User: The target is a YdhG-like domain-containing protein from Streptococcus.

Target sequence: MKEDSQAVKNYIDMHHVAHRDFLLRLRSMIKAYLPSSCEGIAWSMPSYWQNTYLIHFQAFKHHVNVYVGPEAVAYLQENYPELSFTKRGFQLRYDQEIPTNPLRAVCQWQLQKYGDNDEA

Starting nanobody, numbered sequentially along the chain: QVQLQESGGGLVQAGGSLRLSCAASGYDGPAFMMGWYRQAPGKEREFVAAINDEGYSYYADSVKGRFTISRDNAKNTVYLQMNSLKPEDTAVYYCAAMFYSGYDRDYWGQGTQVTVSS

Backbone model:
């Protein structure tokens, strides 16, 4: 995947103005927790890649889906059961605080599990 | 090994319709994302449409309202119904799949040619 931070900014800018600050904060947090990841648009959504896809988010009218995969969901269910889980991640409402500790933890989990396999 | 097989391409007049199919095999469980990209001569490959295993679908602006993506999770097959085709839709259409976590890449089919004549 090719680095394209401008495409991610453009993605956020096309959404309702009331939601952009939330999306910018979510983006900033993911970039901070995955500082060596490649940021861009894949599959029509902001995507973060290091050796493999680590995390995506997709903004909808009333919520954001964060995608990480079913093993990471199992990890989060054990440690942060208060999240609103889906099969492949969790959902955030625009009127809530972004849950810093779960987001940091799952980014670290993904990076440790998949992000440093450069021997292959 | 994951394999993707496209079918349904061909030649059609402007305003016509085609339905593409793509079956995925060689893996356990459904792909997270399945979808279509396309590449016209001299241009970069571009996103067309995708659908995840929870039923969320996504479309490029250039095809929205004309194309419909669907999937059969039991068969790991994705379909693209292309209506109101235009000459600018002419391209090789590639099926793609993402399995997320534990897979090191997106997987691609060989491509199927769609040609829309004016």
């Amino acid at each position: 995947m090719k680095e394209d931070s401008q495409a991610v900014k453009n993605y956020i800018d096309m959404h309702h103005v009331a939601h952009r600050d939330f999306l910018l904060r979510l983006r900033s947090m993911i970039k901070a927790y995955l500082p060596s990841s490649c940021e861009g648009i894949a599959w029509s959504m902001p995507s973060y890649w290091q050796n493999t896809y680590l995390i995506h988010f997709q903004a909808f009218k009333h919520h954001v889906n964060v995608y990480v995969g079913p093993e990471a969901v199992a990890y989060l269910q054990e440690n942060y059961p208060e999240l609103s889980f889906t099969k492949r991640g969790f959902q955030l409402r625009y009127d809530q605080e972004i849950p810093t500790n779960p987001l940091r933890a799952v980014c670290q989990w993904q990076l440790q599990k998949y992000g440093d396999n450069d021997e292959a | 090994q994951v394999q993707l097989q496209e079918s349904g391409g061909g030649l059609v007049q402007a305003g016509g319709s085609l339905r593409l199919s793509c079956a995925a095999s060689g893996y356990d469980g459904p792909a997270f994302m399945m979808g279509w990209y396309r590449q016209a001569p001299g241009k970069e490959r571009e996103f067309v449409a995708a659908i995840n295993d929870e039923g969320y679908s996504y479309y490029a602006d250039s095809v929205k309202g004309r194309f419909t993506i669907s999937r059969d999770n039991a068969k790991n097959t994705v379909y693209l119904q292309m209506n109101s085709l235009k000459p600018e839709d002419t391209a090789v259409y590639y099926c793609a799949a993402m399995f997320y976590s534990g897979y090191d890449r997106d997987y691609w089919g060989q491509g199927t040619q769609v040609t829309v004549s004016s």

Advisor: All structures and binding outcomes here are computed predictions, and none comes from an experiment.

User: What is the binding outcome of changing the binder's aspartate 106 to tryptophan?

Advisor: A large predicted reduction. In CDR3, Asp106 hydrogen-bonds to the target's Trp43 and Tyr53 and rests against both. Tryptophan is much bulkier and cannot accept hydrogen bonds as a carboxylate does, which may explain why no reliable binding arrangement emerges.

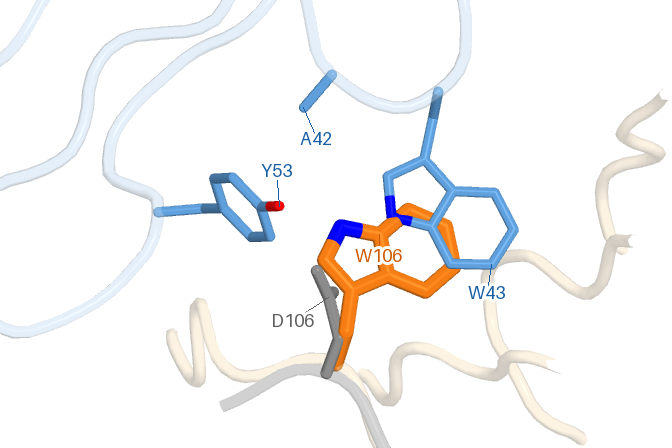
Aspartate 106 to tryptophan, overlaid on the earlier pose near Trp43 and Tyr53, with the old side chain gray, the new one orange and target residues blue. These views use one predicted model apiece and draw its polar contacts as dashes; a bond that most other predictions lack is treated as absent in the text.

User: Do glycine 35 to serine, glutamate 54 to proline, tyrosine 58 to phenylalanine and aspartate 104 to asparagine together make a weaker binder?

Advisor: Yes, far weaker in the prediction, with no dependable pose. The binder's Tyr58 lies against the target's Ser44 and Gln58, while the other three original residues only graze the target. Proline could strain CDR2, but no single replacement can be blamed.

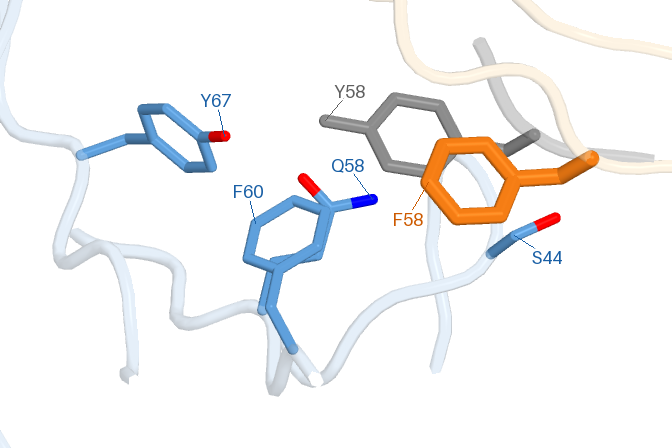
Tyrosine 58 to phenylalanine, with the target's Ser44, Gln58, Phe60 and Tyr67.

User: Would the aspartate 106 to glycine variant outcompete the working design, still the starting sequence?

Advisor: No, it is predicted to lose. Glycine gives up the contacts with the target's Trp43 and Tyr53, and the binder's Tyr103 loses its backbone hydrogen bond to the target's Thr52. Since removing the side chain also hurts, excess bulk is probably not the only hazard here.

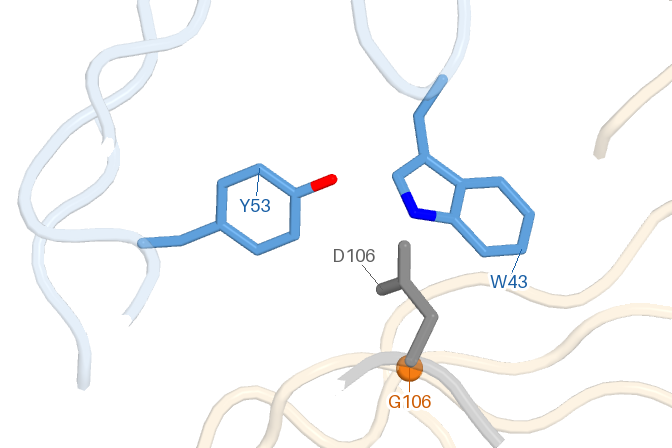
Aspartate 106 to glycine, beside the target's Trp43 and Tyr53.

User: How would you describe the impact of asparagine 52 to aspartate?

Advisor: Strongly positive, by prediction, and this candidate becomes the working design. In CDR2, Asn52 only brushes the target's Tyr67, whereas Asp52 lies against it and forms a hydrogen bond. A carboxylate of nearly the same size is plausibly a better acceptor for the tyrosine hydroxyl. Nearby, the binder's Glu54 gains contact with the target's Thr86, and its Tyr56 reaches His63 and hydrogen-bonds to Gln91.

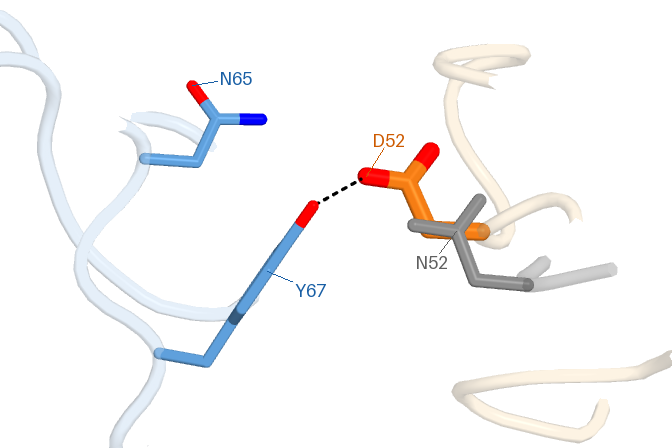
Asparagine 52 to aspartate, with the target's Asn65 and Tyr67.

User: Is the binder improved by combining glycine 35 to asparagine, aspartate 52 to proline, serine 57 to asparagine and tyrosine 58 to phenylalanine?

Advisor: It appears not; predicted binding worsens sharply, and no convincing pose remains. Proline cannot reproduce the Asp52 bond to the target's Tyr67. Phenylalanine lacks the hydroxyl of Tyr58, which in the working design bonds to the backbone of the target's Trp43. Either loss could matter, as could the other two replacements at the fringe of the interface.

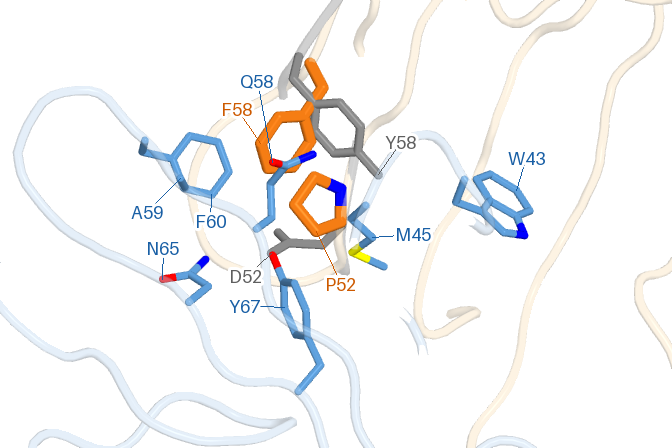
Tyrosine 58 to phenylalanine and aspartate 52 to proline, overlaid on the earlier pose near the target's Trp43, Gln58, Phe60 and Tyr67.

User: Would the serine 57 to threonine variant be a stronger or a weaker candidate?

Advisor: Much weaker, the prediction suggests. Ser57 in CDR2 hardly meets the target's Phe60, and threonine makes no lasting contact, so direct contacts explain little. The binder's Asp52 loses its hold on the target's Tyr67, and new contacts from the binder's Asp53 and Tyr100 do not compensate. The branched side chain may disturb the loop's shape.

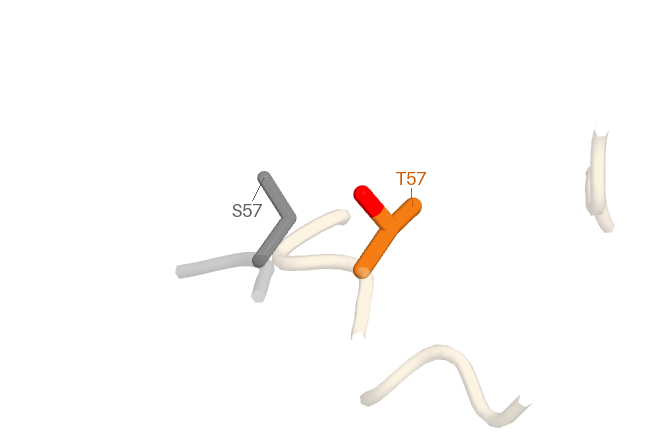
Serine 57 to threonine, with no target residue near enough to draw.

User: What comes of phenylalanine 32 to glutamate, tyrosine 100 to methionine, aspartate 104 to phenylalanine and aspartate 106 to leucine together?

Advisor: A steep fall in predicted binding. Glu32 in CDR1 gains a salt bridge to the target's Arg88 but gives up the ring's contact with Tyr67. Phe104 gains contacts with the target's Thr52 and Tyr53. However, Met100 loses tyrosine's hydrogen bonds to Gln110 and the target backbone, and Leu106 loses those to Trp43 and Tyr53. These polar losses may outweigh the gains, though their shares cannot be separated.

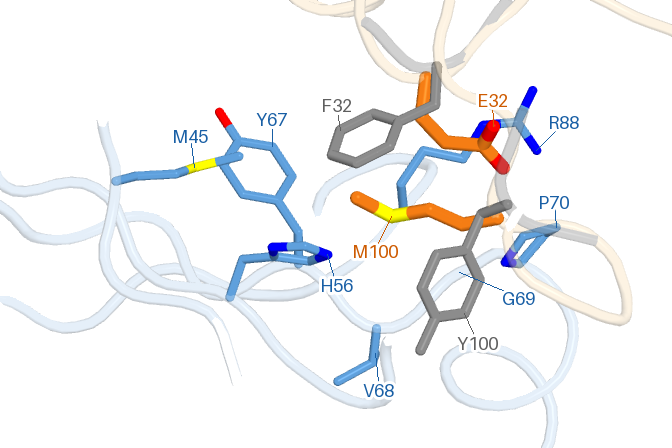
Tyrosine 100 to methionine and phenylalanine 32 to glutamate, with the target's His56, Tyr67, Val68, Gly69 and Arg88.

User: Does tyrosine 58 to tryptophan weaken binding?

Advisor: No, it is predicted to strengthen it, and the replacement joins Asp52 in the working design. Trp58 in CDR2 keeps the hydrogen bond to the backbone of the target's Trp43 and still lies against Gln58 and Phe60, while trading packing on Trp43 and Ser44 for Met45. The broader ring probably covers this largely hydrophobic patch better, with its NH serving as the donor.

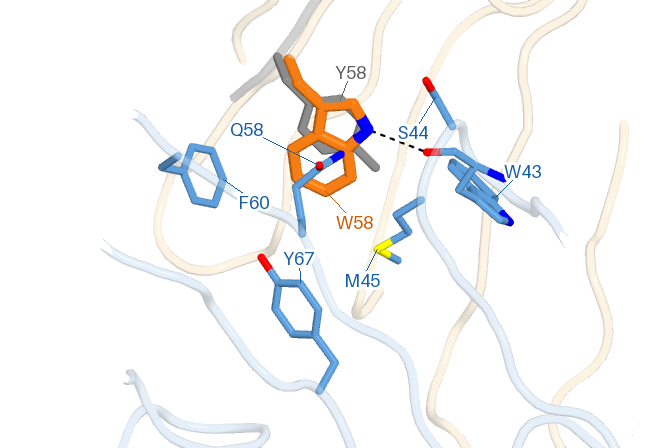
Tyrosine 58 to tryptophan, among the target's Trp43, Met45, Gln58 and Phe60.

User: Would a candidate with proline 30 to isoleucine, tyrosine 100 to histidine, serine 101 to lysine and tyrosine 103 to phenylalanine outcompete the working design?

Advisor: Plausibly not; they are predicted to be evenly matched, so none of these is kept. In the current pose, binder positions 30, 100 and 103 only skim the target, near Arg88, Pro70 and Thr52, and position 101 has no consistent contact. That holds before and after, so there is probably little to gain or lose.

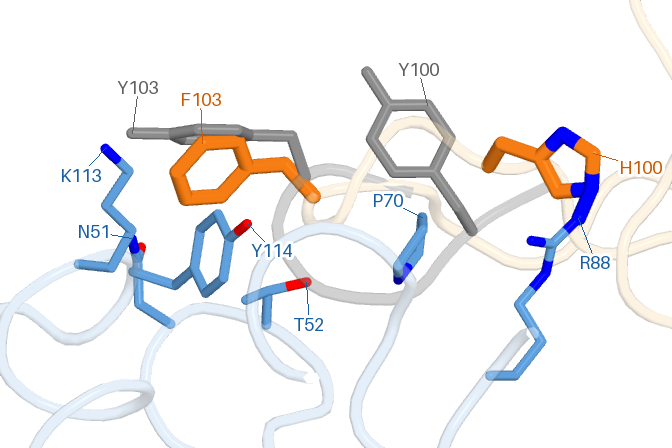
Tyrosine 100 to histidine and tyrosine 103 to phenylalanine, near the target's Thr52, Pro70, Arg88 and Tyr114.

User: What is the impact of methionine 33 to phenylalanine, glutamate 54 to aspartate, phenylalanine 99 to tyrosine and tyrosine 103 to serine?

Advisor: Most likely positive, according to the prediction, and all four enter the working design. In CDR1, Met33 touches only the target's Trp43, while Phe33 spans Trp43, Met45 and Tyr67, a natural setting for an aromatic ring. Asp54 keeps the bond to the target's Lys87 backbone, and Tyr99 just grazes Arg88. Ser103 pairs backbone to backbone with the target's Tyr53, and the binder's Ser101 gains a hydrogen bond to Gln110. The credit belongs to the set as a whole.

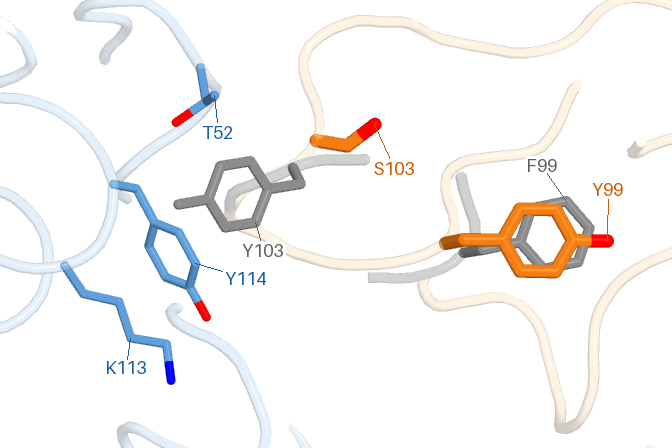
Tyrosine 103 to serine and phenylalanine 99 to tyrosine, with the target's Thr52, Lys113 and Tyr114.

User: Is the binder improved by tyrosine 56 to glutamine?

Advisor: It appears not; predicted binding hardly changes, and Tyr56 stays. Glutamine keeps this CDR2 position against the target's Phe60 but drops the His63 contact and the hydrogen bond to Gln91. Those two interactions seem dispensable.

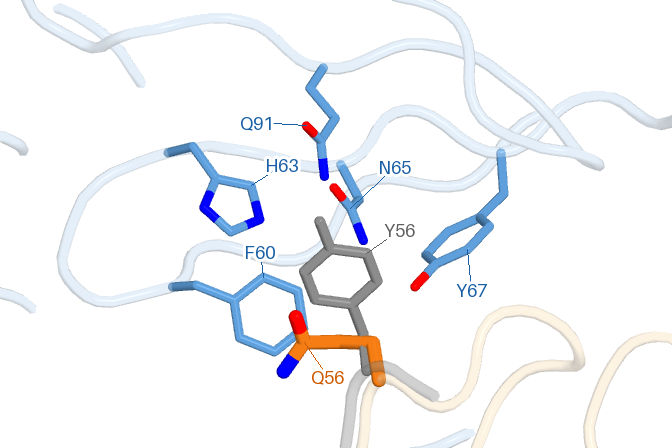
Tyrosine 56 to glutamine, with the target's Phe60, His63 and Gln91.

User: Would aspartate 52 to glutamate give a stronger or a weaker candidate?

Advisor: A far weaker one, as modelled. Glu52 still hydrogen-bonds to the target's Tyr67 but no longer nestles against it, and the binder shifts position. Its Pro30 and Asp53 lose backbone hydrogen bonds to the target's Arg88 and Lys87, respectively. The charge is unchanged, so the extra methylene probably upsets the spacing.

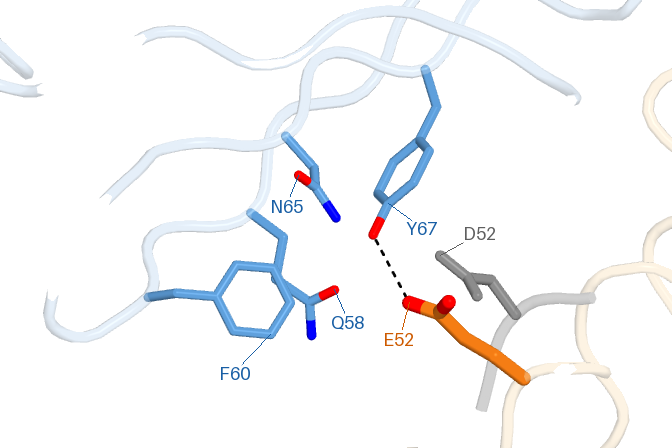
Aspartate 52 to glutamate, near the target's Phe60, Asn65 and Tyr67.

User: What is the binding outcome of glycine 102 to aspartate?

Advisor: A predicted reduction. Gly102 in CDR3 lightly touches the target's Thr52, Tyr53 and Tyr114, and aspartate finds no stable partner. The neighboring Ser101 loses its hydrogen bonds to the target's Val68 and Gln110, although the binder's Tyr100 gains bonds to the target backbone. Glycine may allow a loop shape that aspartate disfavors.

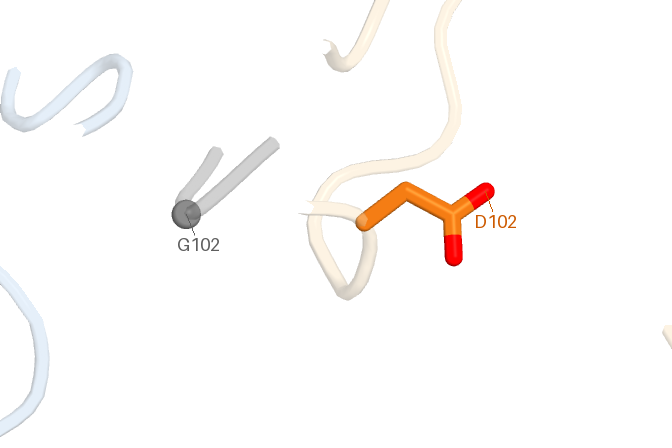
Glycine 102 to aspartate, with the earlier binder overlaid on the new pose and no target residue within drawing range.

User: Does aspartate 54 to serine make this a weaker binder?

Advisor: Yes, weaker binding is expected. Asp54 in CDR2 sits against the target's Lys87 and bonds to its backbone, whereas serine scarcely reaches it. The binder's Ser101 also loses its bond to the target's Gln110. Aspartate and the earlier glutamate can both make the Lys87 bond, suggesting that this basic loop suits an acid with more reach than serine.

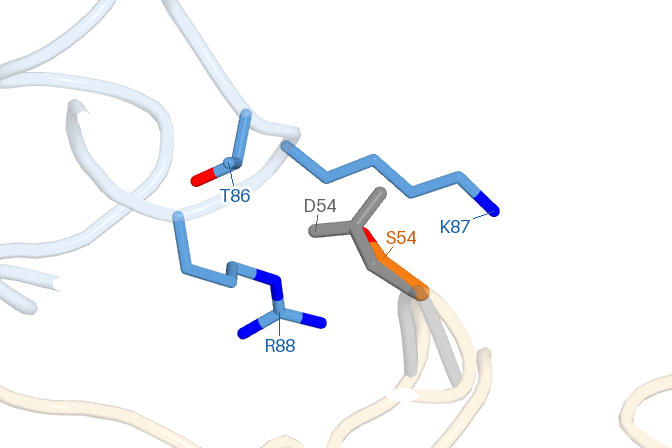
Aspartate 54 to serine, beside the target's Thr86, Lys87 and Arg88.

User: Would combining aspartate 54 to glutamate, serine 57 to threonine, tryptophan 58 to tyrosine and serine 103 to glycine outcompete the working design?

Advisor: No, it is predicted to lose badly. Glu54 lets go of the target's Lys87 here, Tyr58 lacks tryptophan's contacts with Trp43, Met45 and Phe60, and the binder's Asp52 loses its bond to Tyr67. Gly103 retains the backbone pairing with the target's Tyr53. Thr57, again without a lasting contact, is a suspect because it hurts on its own, but this candidate does not isolate it.

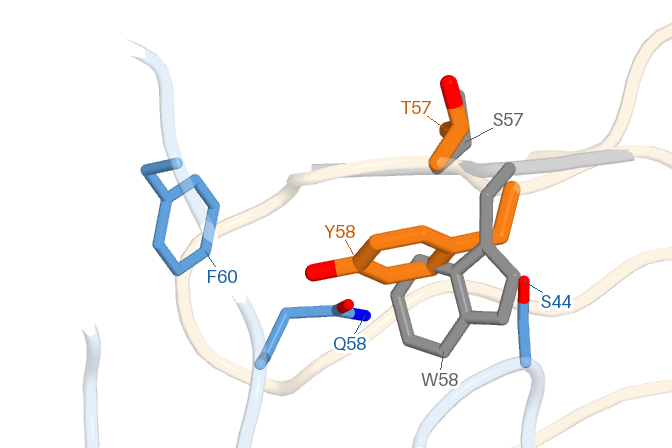
Tryptophan 58 to tyrosine and serine 57 to threonine, with the earlier binder overlaid on the new pose near the target's Ser44, Gln58 and Phe60.

User: How would you describe the impact of aspartate 106 to phenylalanine?

Advisor: Strongly negative, in the prediction. Phenylalanine still lies against the target's Trp43 and Tyr53 but hydrogen-bonds to neither. The pose moves, and the binder's Asp52 parts from the target's Tyr67. Together with the tryptophan and glycine results, this suggests that packing cannot substitute for aspartate's polar bonds.

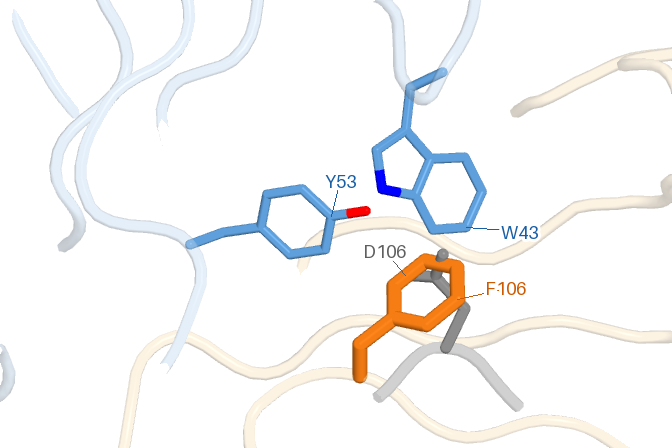
Aspartate 106 to phenylalanine, with the target's Trp43 and Tyr53.

User: Which design comes out best overall?

Advisor: The one carrying Phe33, Asp52, Asp54, Trp58, Tyr99 and Ser103. It is predicted to bind far better than the start, with a confidently modelled interface.

Final sequence: QVQLQESGGGLVQAGGSLRLSCAASGYDGPAFFMGWYRQAPGKEREFVAAIDDDGYSWYADSVKGRFTISRDNAKNTVYLQMNSLKPEDTAVYYCAAMYYSGSDRDYWGQGTQVTVSS

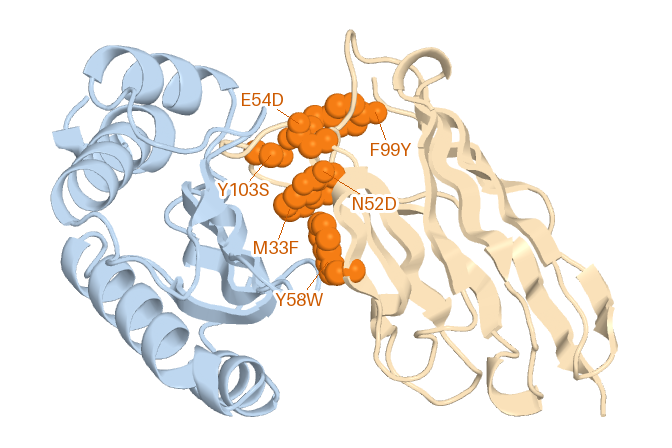
The final complex, with the target pale blue, the binder pale orange and side chains that differ from the start as orange spheres.

User: What does this target want from a binder?

Advisor: The predictions favor enclosing the target's Trp43, which the binder's Phe33, Phe47, Ala50, Ala96 and Met98 surround while Tyr37 and Trp58 bond to its backbone. Position 58 does best with a large aromatic donor that also covers Met45 and Phe60. Phe33 suits the same surface, though its benefit is never isolated.

They also favor aspartates at three binder positions: 106 for the target's Trp43 and Tyr53, 52 for Tyr67, and 54 for Lys87, alongside the binder's Asp53 salt bridge to Arg88. Position 56 tolerates glutamine, and Ser57 and Gly102 are best retained despite their minimal contact. The changes to avoid are lengthening Asp52, shortening Asp54 to serine, branching position 57, putting aspartate at 102, and trading the hydrogen bonds of Asp106 for glycine or hydrophobic bulk.